User: The target is a monooxygenase from Chloroflexota.

Target sequence: MSDMLLQLNFKYNVTSAEYEGAVSPLADQFAAVPGLRWKIWMINETESEAGGIYLFEDEASLKALLESELAAGVMAHPALSDFSVKTFAVMDALTVVTRGPVG

Starting nanobody, numbered sequentially along its chain: QVQLVESGGGLVQAGGSLRLSCAASGRTSSINAMGWFRQAPGKERDIVAAIIFVFDTTYYADSVKGRFTISRDNAKNTVYLQMNSLKPEDTAVYYCNARTVNLRANKSLDSWGQGTQVTVSS

Folding the sequences together gives this model.
Amino acid sequence: MSDMLLQLNFKYNVTSAEYEGAVSPLADQFAAVPGLRWKIWMINETESEAGGIYLFEDEASLKALLESELAAGVMAHPALSDFSVKTFAVMDALTVVTRGPVG
Amino acid sequence: QVQLVESGGGLVQAGGSLRLSCAASGRTSSINAMGWFRQAPGKERDIVAAIIFVFDTTYYADSVKGRFTISRDNAKNTVYLQMNSLKPEDTAVYYCNARTVNLRANKSLDSWGQGTQVTVSS
Repeated sequence: MSDMLLQLNFKYNVTSAEYEGAVSPLADQFAAVPGLRWKIWMINETESEAGGIYLFEDEASLKALLESELAAGVMAHPALSDFSVKTFAVMDALTVVTRGPVG
Repeated sequence: QVQLVESGGGLVQAGGSLRLSCAASGRTSSINAMGWFRQAPGKERDIVAAIIFVFDTTYYADSVKGRFTISRDNAKNTVYLQMNSLKPEDTAVYYCNARTVNLRANKSLDSWGQGTQVTVSS
């Protein structure tokens, strides 16, 4: 079983306050995603960019999120654009040295 | 392919009302969201309102909350924007948008109407 990281970011075409209000109701849905160990929610107000870093317990769980209605709904929102979806394996040994929250 | 036709724009006095319509045709079963954007001269195109179909939720820009209402009919091929208590600042070209999501490609595609002018006189 190999932990997998998802980096999913995008631009938002609304104010940062409007963005936060729109995504806050989704937090419980993301918390319930199967195989998700944690999500760090990220925002750069200066660049109007937001998204997250997600740790999944395996590749199958990560792919299931990307194929889900939840992902479809996020990508359908017309206020969001320039989606960046990248996946990475965790480099376990190095991550342990720097005390990354994996495993 | 999705084609969009807007109607309902025009000239109205401040405080008045207008109702915009957007009829979608073509591959309408692939649409994941529909909405309205507006663009005033010299400004960027800004979102006004949207319906996200899978969530069955609506979104409104803060500047129009309580004044504008987005809706769709039972056929789900037409969306409406009811605009009440109109202000001169609402003057813009209003564009209908339809968004299709391709999950395999991790991309979204937007279709746009030609736009309909709304002019609110003071």

Advisor: All structures and binding effects discussed here are model predictions, not experimental findings.

User: What does R99S do in the binder's CDR3?

Advisor: It scores far below the starting design. R99 hydrogen-bonds to the backbone of target M75, H77 and L80 and rests against A76 and P78. Serine is probably too short to replace those bonds, and the model cannot place the mutant reliably.

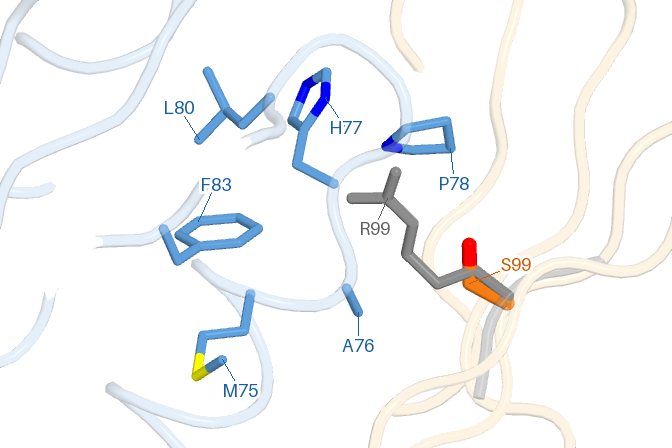
R99S overlaid on the starting pose, with the old side chain gray, the new one orange and target residues including M75, H77 and L80 blue. Each close-up shows one of several predicted models, with close polar atoms joined by dashes; the discussion ignores those that don't recur across predictions.

User: And L103Y, in the same loop?

Advisor: By the model, this mutant is less likely to bind than the start. L103 touches target E67 and A72, while tyrosine keeps only A72, suggesting that the ring fits this helical surface less well.

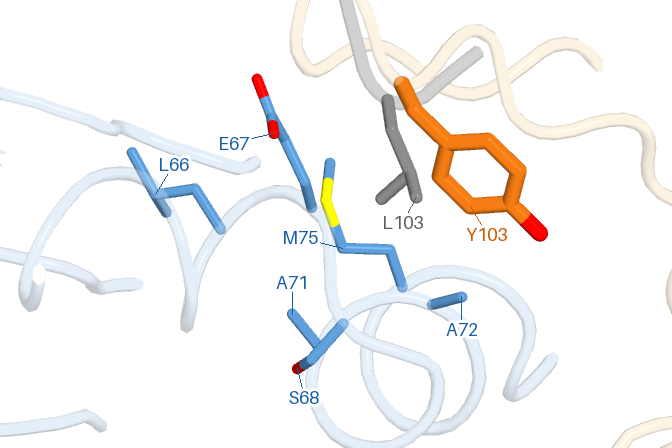
L103Y beside target E67, A71 and A72.

User: What about N32D/I52F/K107L, spanning all three CDRs?

Advisor: The mutant falls far below the start, with no dependable pose. Binder I52 lies against target G73 and H77, whereas N32 and K107 only graze target A76 and M75, respectively. Crowding by phenylalanine is plausible, but the mutations' effects cannot be separated.

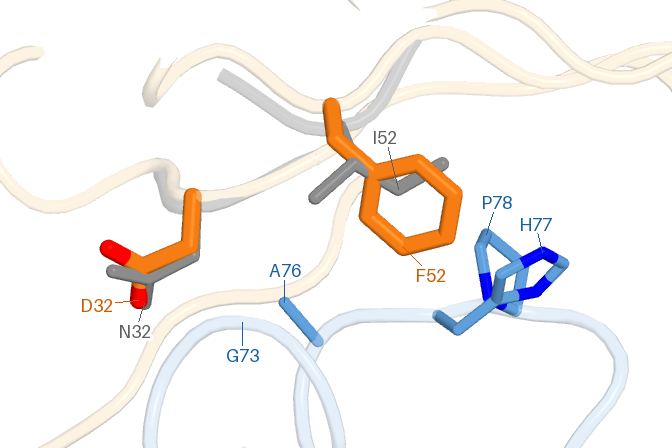
I52F and N32D overlaid on the starting pose near target G73, A76 and H77.

User: How does the charge reversal K107E fare?

Advisor: It is inferior to the start by the score. The faint contact with target M75 disappears, as does a backbone hydrogen bond between binder framework residue R45 and target N13. No charged partner explains the result.

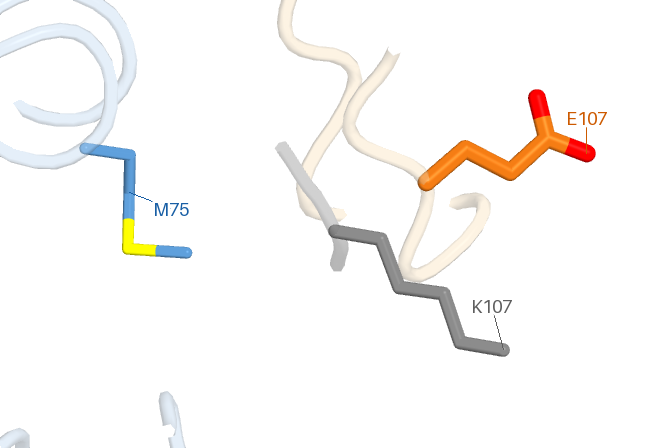
K107E near target M75.

User: What happens with R99N?

Advisor: It scores far below the start, and its placement is uncertain. Asparagine can donate hydrogen bonds, but it probably lacks the reach to engage the target backbone from M75 to L80 as arginine does.

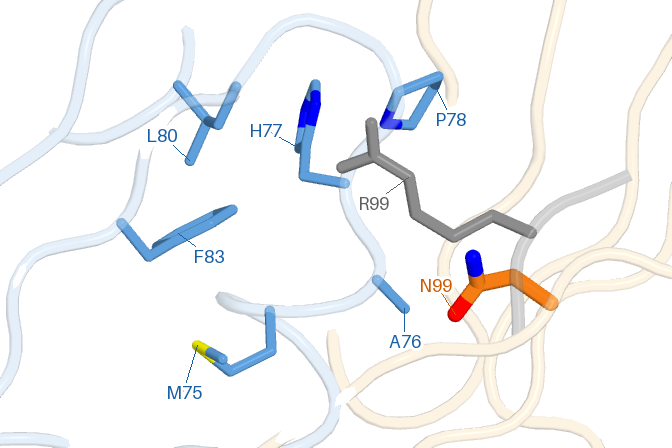
R99N with target M75, H77, P78 and L80.

User: And I52L, in CDR2?

Advisor: The modelled interface deteriorates sharply from the start. Leucine still meets target G73 and H77, but binder F55 loses target L70. Moving the side chain's branch point may shift the loop, though the contacts hardly explain so large a drop.

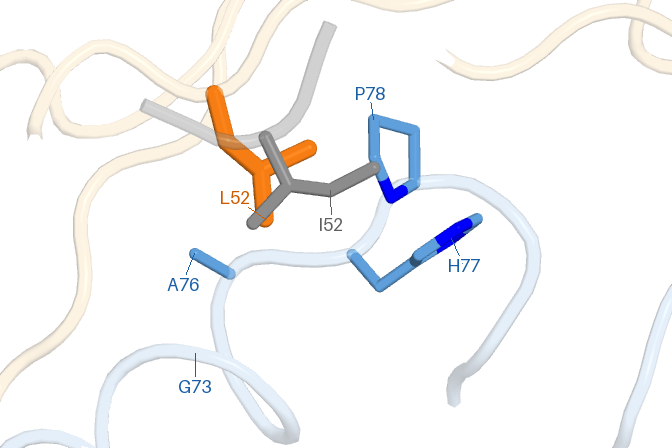
I52L beside target G73 and H77.

User: What does N106F do in CDR3?

Advisor: It scores above the start and becomes the current lead. Asparagine touches only target V85, while phenylalanine also reaches L66. A nonpolar ring probably suits these hydrophobic side chains better than a polar amide does.

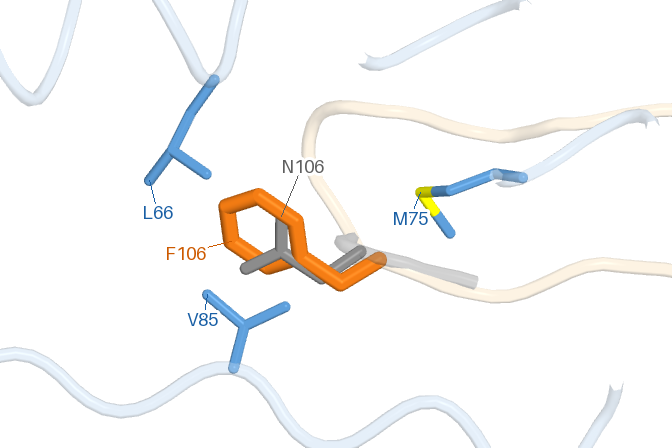
N106F with target L66, M75 and V85.

User: What about adding A33I/F55L/R99P?

Advisor: This mutant is far inferior to the current lead by the score, and no reliable pose emerges. In the lead, binder A33 sits against target A76 and P78, and binder F55 against target L26, L70 and G73. Proline cannot supply R99's hydrogen bonds, a likely cost, but any of the mutations could contribute.

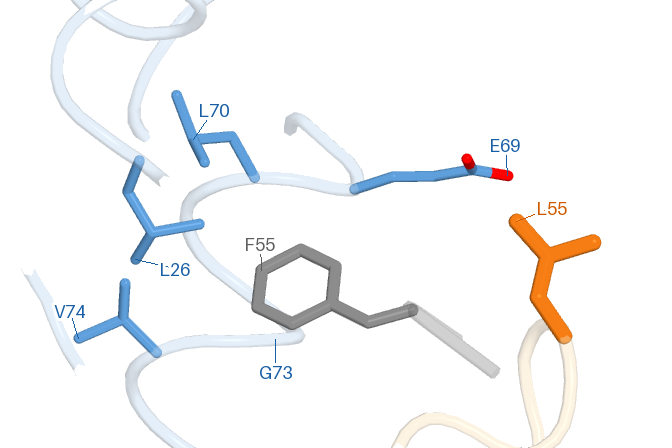
F55L overlaid on the lead's pose near target L26, L70 and G73.

User: How does V54L fare in CDR2?

Advisor: By the model, it is much less likely to bind than the current lead. Leucine keeps valine's contact with target E69 and adds A72, but neighbouring binder F55 gains target E69 and loses L26. The extra bulk may push that ring away from a hydrophobic partner.

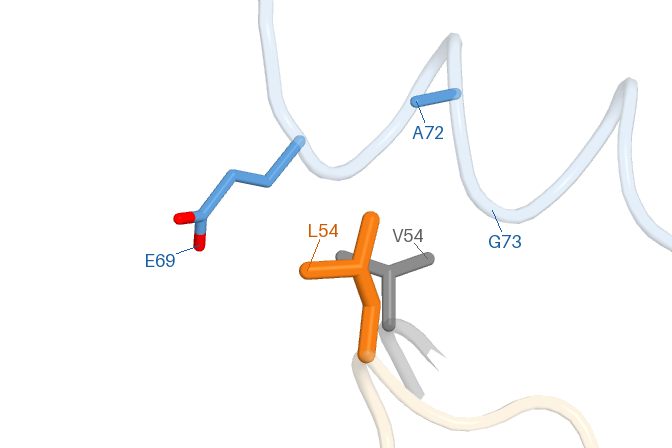
V54L beside target E69, A72 and G73.

User: And Y59V, also in CDR2?

Advisor: It scores below the current lead. Tyrosine spans target V14, A22 and H77, while valine retains only H77, and binder A33 loses target P78. Valine seems too small to cover this patch.

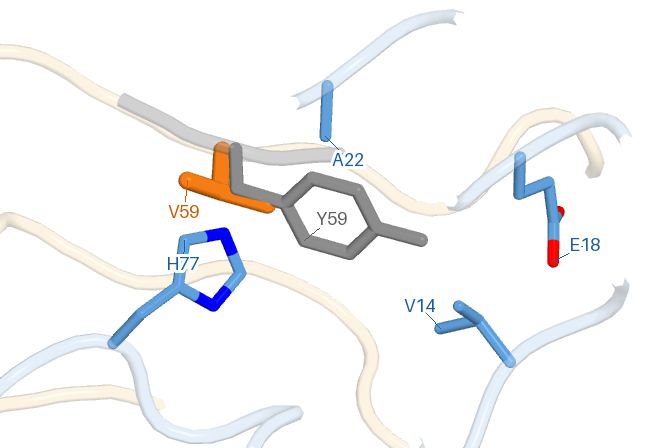
Y59V with target V14, A22 and H77.

User: What does L103G do?

Advisor: The modelled interface deteriorates. In the current lead, leucine lies across target E67, A71 and A72, whereas glycine makes no lasting contact. Removing the side chain may also loosen CDR3.

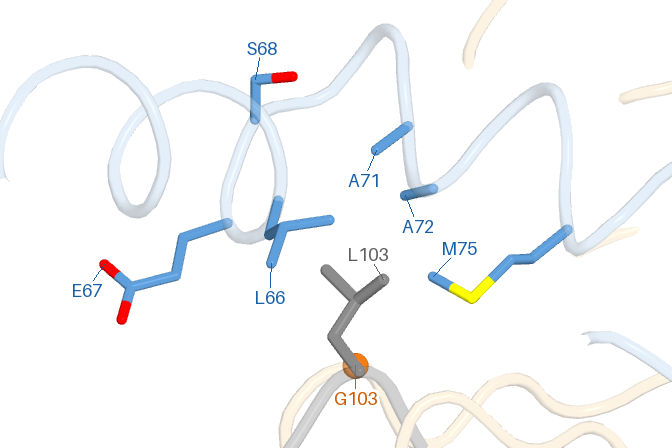
L103G near target E67, A71 and A72.

User: What happens with A33S, in CDR1?

Advisor: The modelled interface improves, making A33S/N106F the current lead. Serine gives up alanine's contact with target P78 but stays against A76 and hydrogen-bonds to its backbone. Binder I52 now reaches target A76 too. The hydroxyl probably helps by adding a polar bond with little bulk.

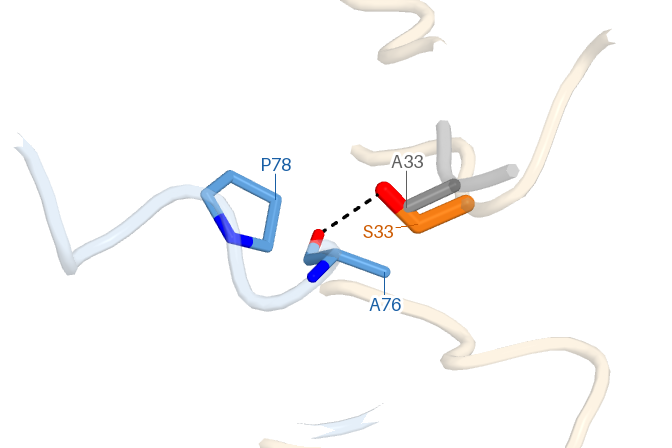
A33S beside target A76 and P78.

User: How about N32D/F53Y/S108T?

Advisor: It scores about level with the current lead and is not kept. Binder position 32 still only brushes target A76, and position 53 has no stable contact with either ring. In CDR3, threonine sits more firmly against target M75 and F83 than S108 does, without a net gain for the mutant.

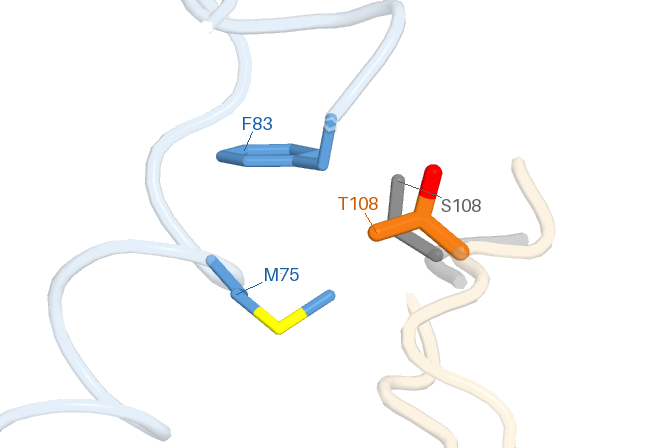
S108T with target M75 and F83.

User: And S108I alone?

Advisor: The score is essentially unchanged, so the current lead stays. Isoleucine settles against target M75 and F83, which serine only skims. Closer packing here apparently does not translate into stronger predicted binding.

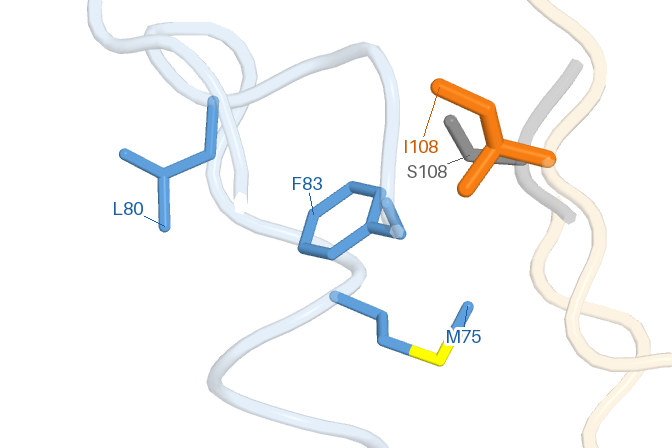
S108I near target M75, L80 and F83.

User: What does Y59F/A105T/S108T do?

Advisor: It is superior by the score, and all three mutations join the current lead. Binder F59 keeps tyrosine's contacts with target V14, A22 and H77 and adds E18, perhaps because the ring seats differently without its hydroxyl. Binder T108 rests on target F83, while position 105 has no persistent contact before or after. No mutation is isolated, so the credit belongs to the combination.

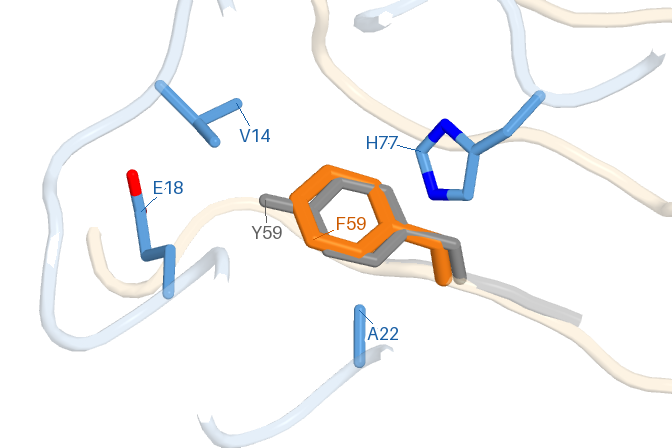
Y59F with target V14, E18, A22 and H77.

User: What about R99Y/L103Y/T108F, all in CDR3?

Advisor: The mutant scores far below the current lead and has no trustworthy pose. Aromatic rings replace the arginine bonded to the target backbone, the leucine on target E67, A71 and A72, and the threonine on target F83. Lost hydrogen bonds and crowding could both contribute.

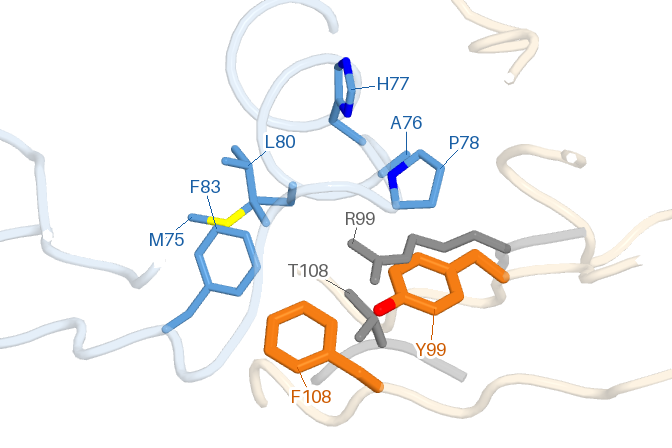
R99Y and T108F overlaid on the lead's pose near target M75, H77, L80 and F83.

User: How does F55L/R99I/F106Y fare?

Advisor: By the model, it is less likely to bind than the current lead. Binder L55 keeps target L70 and G73 but loses L26 and V74. Binder I99 touches target A76 and P78 without arginine's hydrogen bonds, while Y106 preserves the contacts with target L66, M75 and V85. Binder I52 and L103 also lose target A76 and A71, respectively. The losses at 55 and 99 are plausible causes, though their shares are unknown.

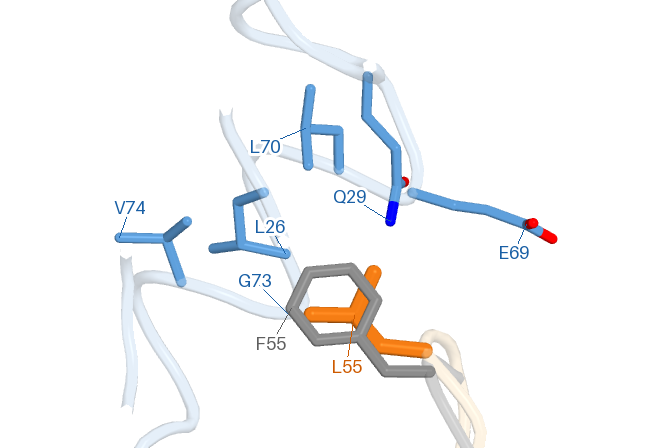
F55L beside target L26, L70, G73 and V74.

User: And R99L by itself?

Advisor: It scores below the current lead. Leucine stays against target A76 and P78, but the backbone hydrogen bonds vanish and binder T108 loses target F83. It appears to mimic arginine's nonpolar stem without replacing its polar tip.

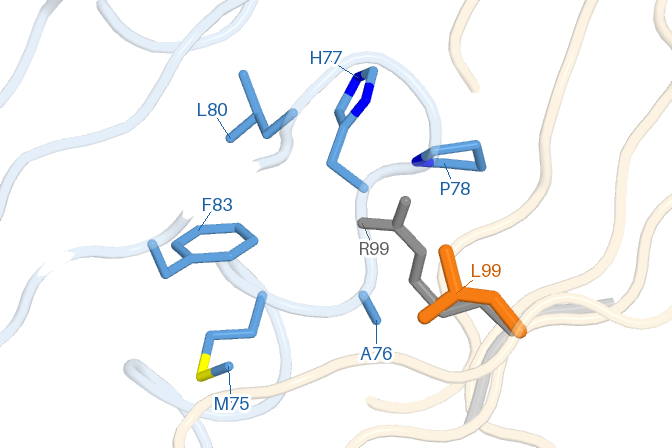
R99L with target M75, A76, P78 and F83.

User: What does F59V do?

Advisor: The modelled interface deteriorates relative to the current lead. Valine holds target H77 but gives up V14, E18 and A22, and binder I52 loses target A76. As with Y59V, this suggests that the patch needs a ring's breadth.

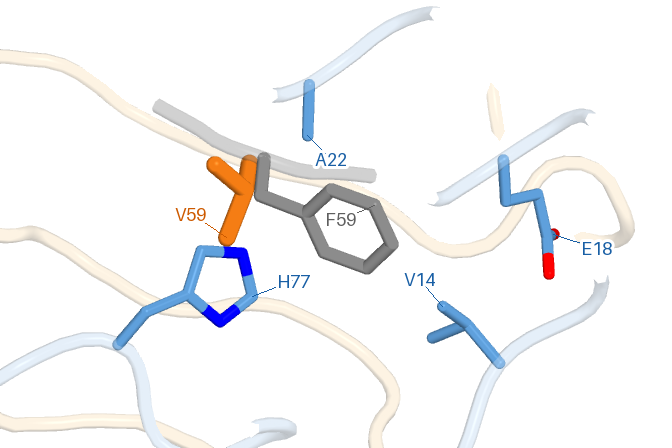
F59V near target V14, E18, A22 and H77.

User: Which design is best overall?

Advisor: A33S/Y59F/A105T/N106F/S108T scores far above the start and has a confidently predicted interface.

Its sequence is: QVQLVESGGGLVQAGGSLRLSCAASGRTSSINSMGWFRQAPGKERDIVAAIIFVFDTTFYADSVKGRFTISRDNAKNTVYLQMNSLKPEDTAVYYCNARTVNLRTFKTLDSWGQGTQVTVSS

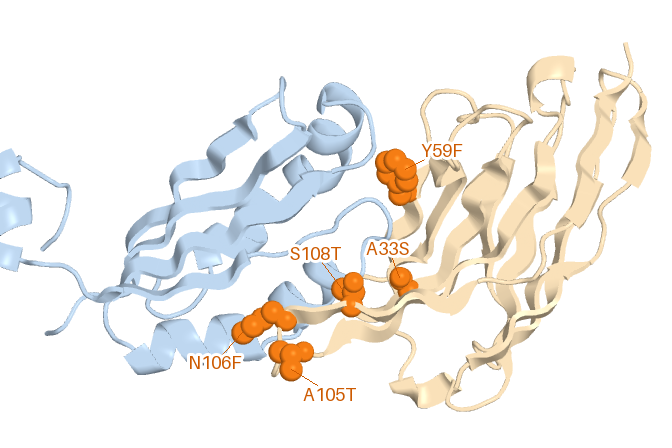
The final complex, with the target pale blue, the binder pale orange and side chains that differ from the start as orange spheres.

User: What does this target want from a binder?

Advisor: The predictions favor hydrogen bonds to the target backbone between M75 and L80, surrounded by closely fitted hydrophobic contacts. Arginine at binder position 99 and a small serine at 33 supply the bonds. Phenylalanine suits binder position 106, against target L66, M75 and V85, and an aromatic ring suits 59, across target V14, E18, A22 and H77. Leucine is preferred to glycine or tyrosine at binder position 103. Binder F55 covers target L26, L70, G73 and V74 and seems worth keeping, although it is never changed alone.

The predictions disfavor replacing binder R99, shrinking position 59 to valine or putting glutamate at 107. They also favor keeping the beta-branched I52 and V54, where even a change to leucine disturbs F55's contacts and sharply lowers predicted binding.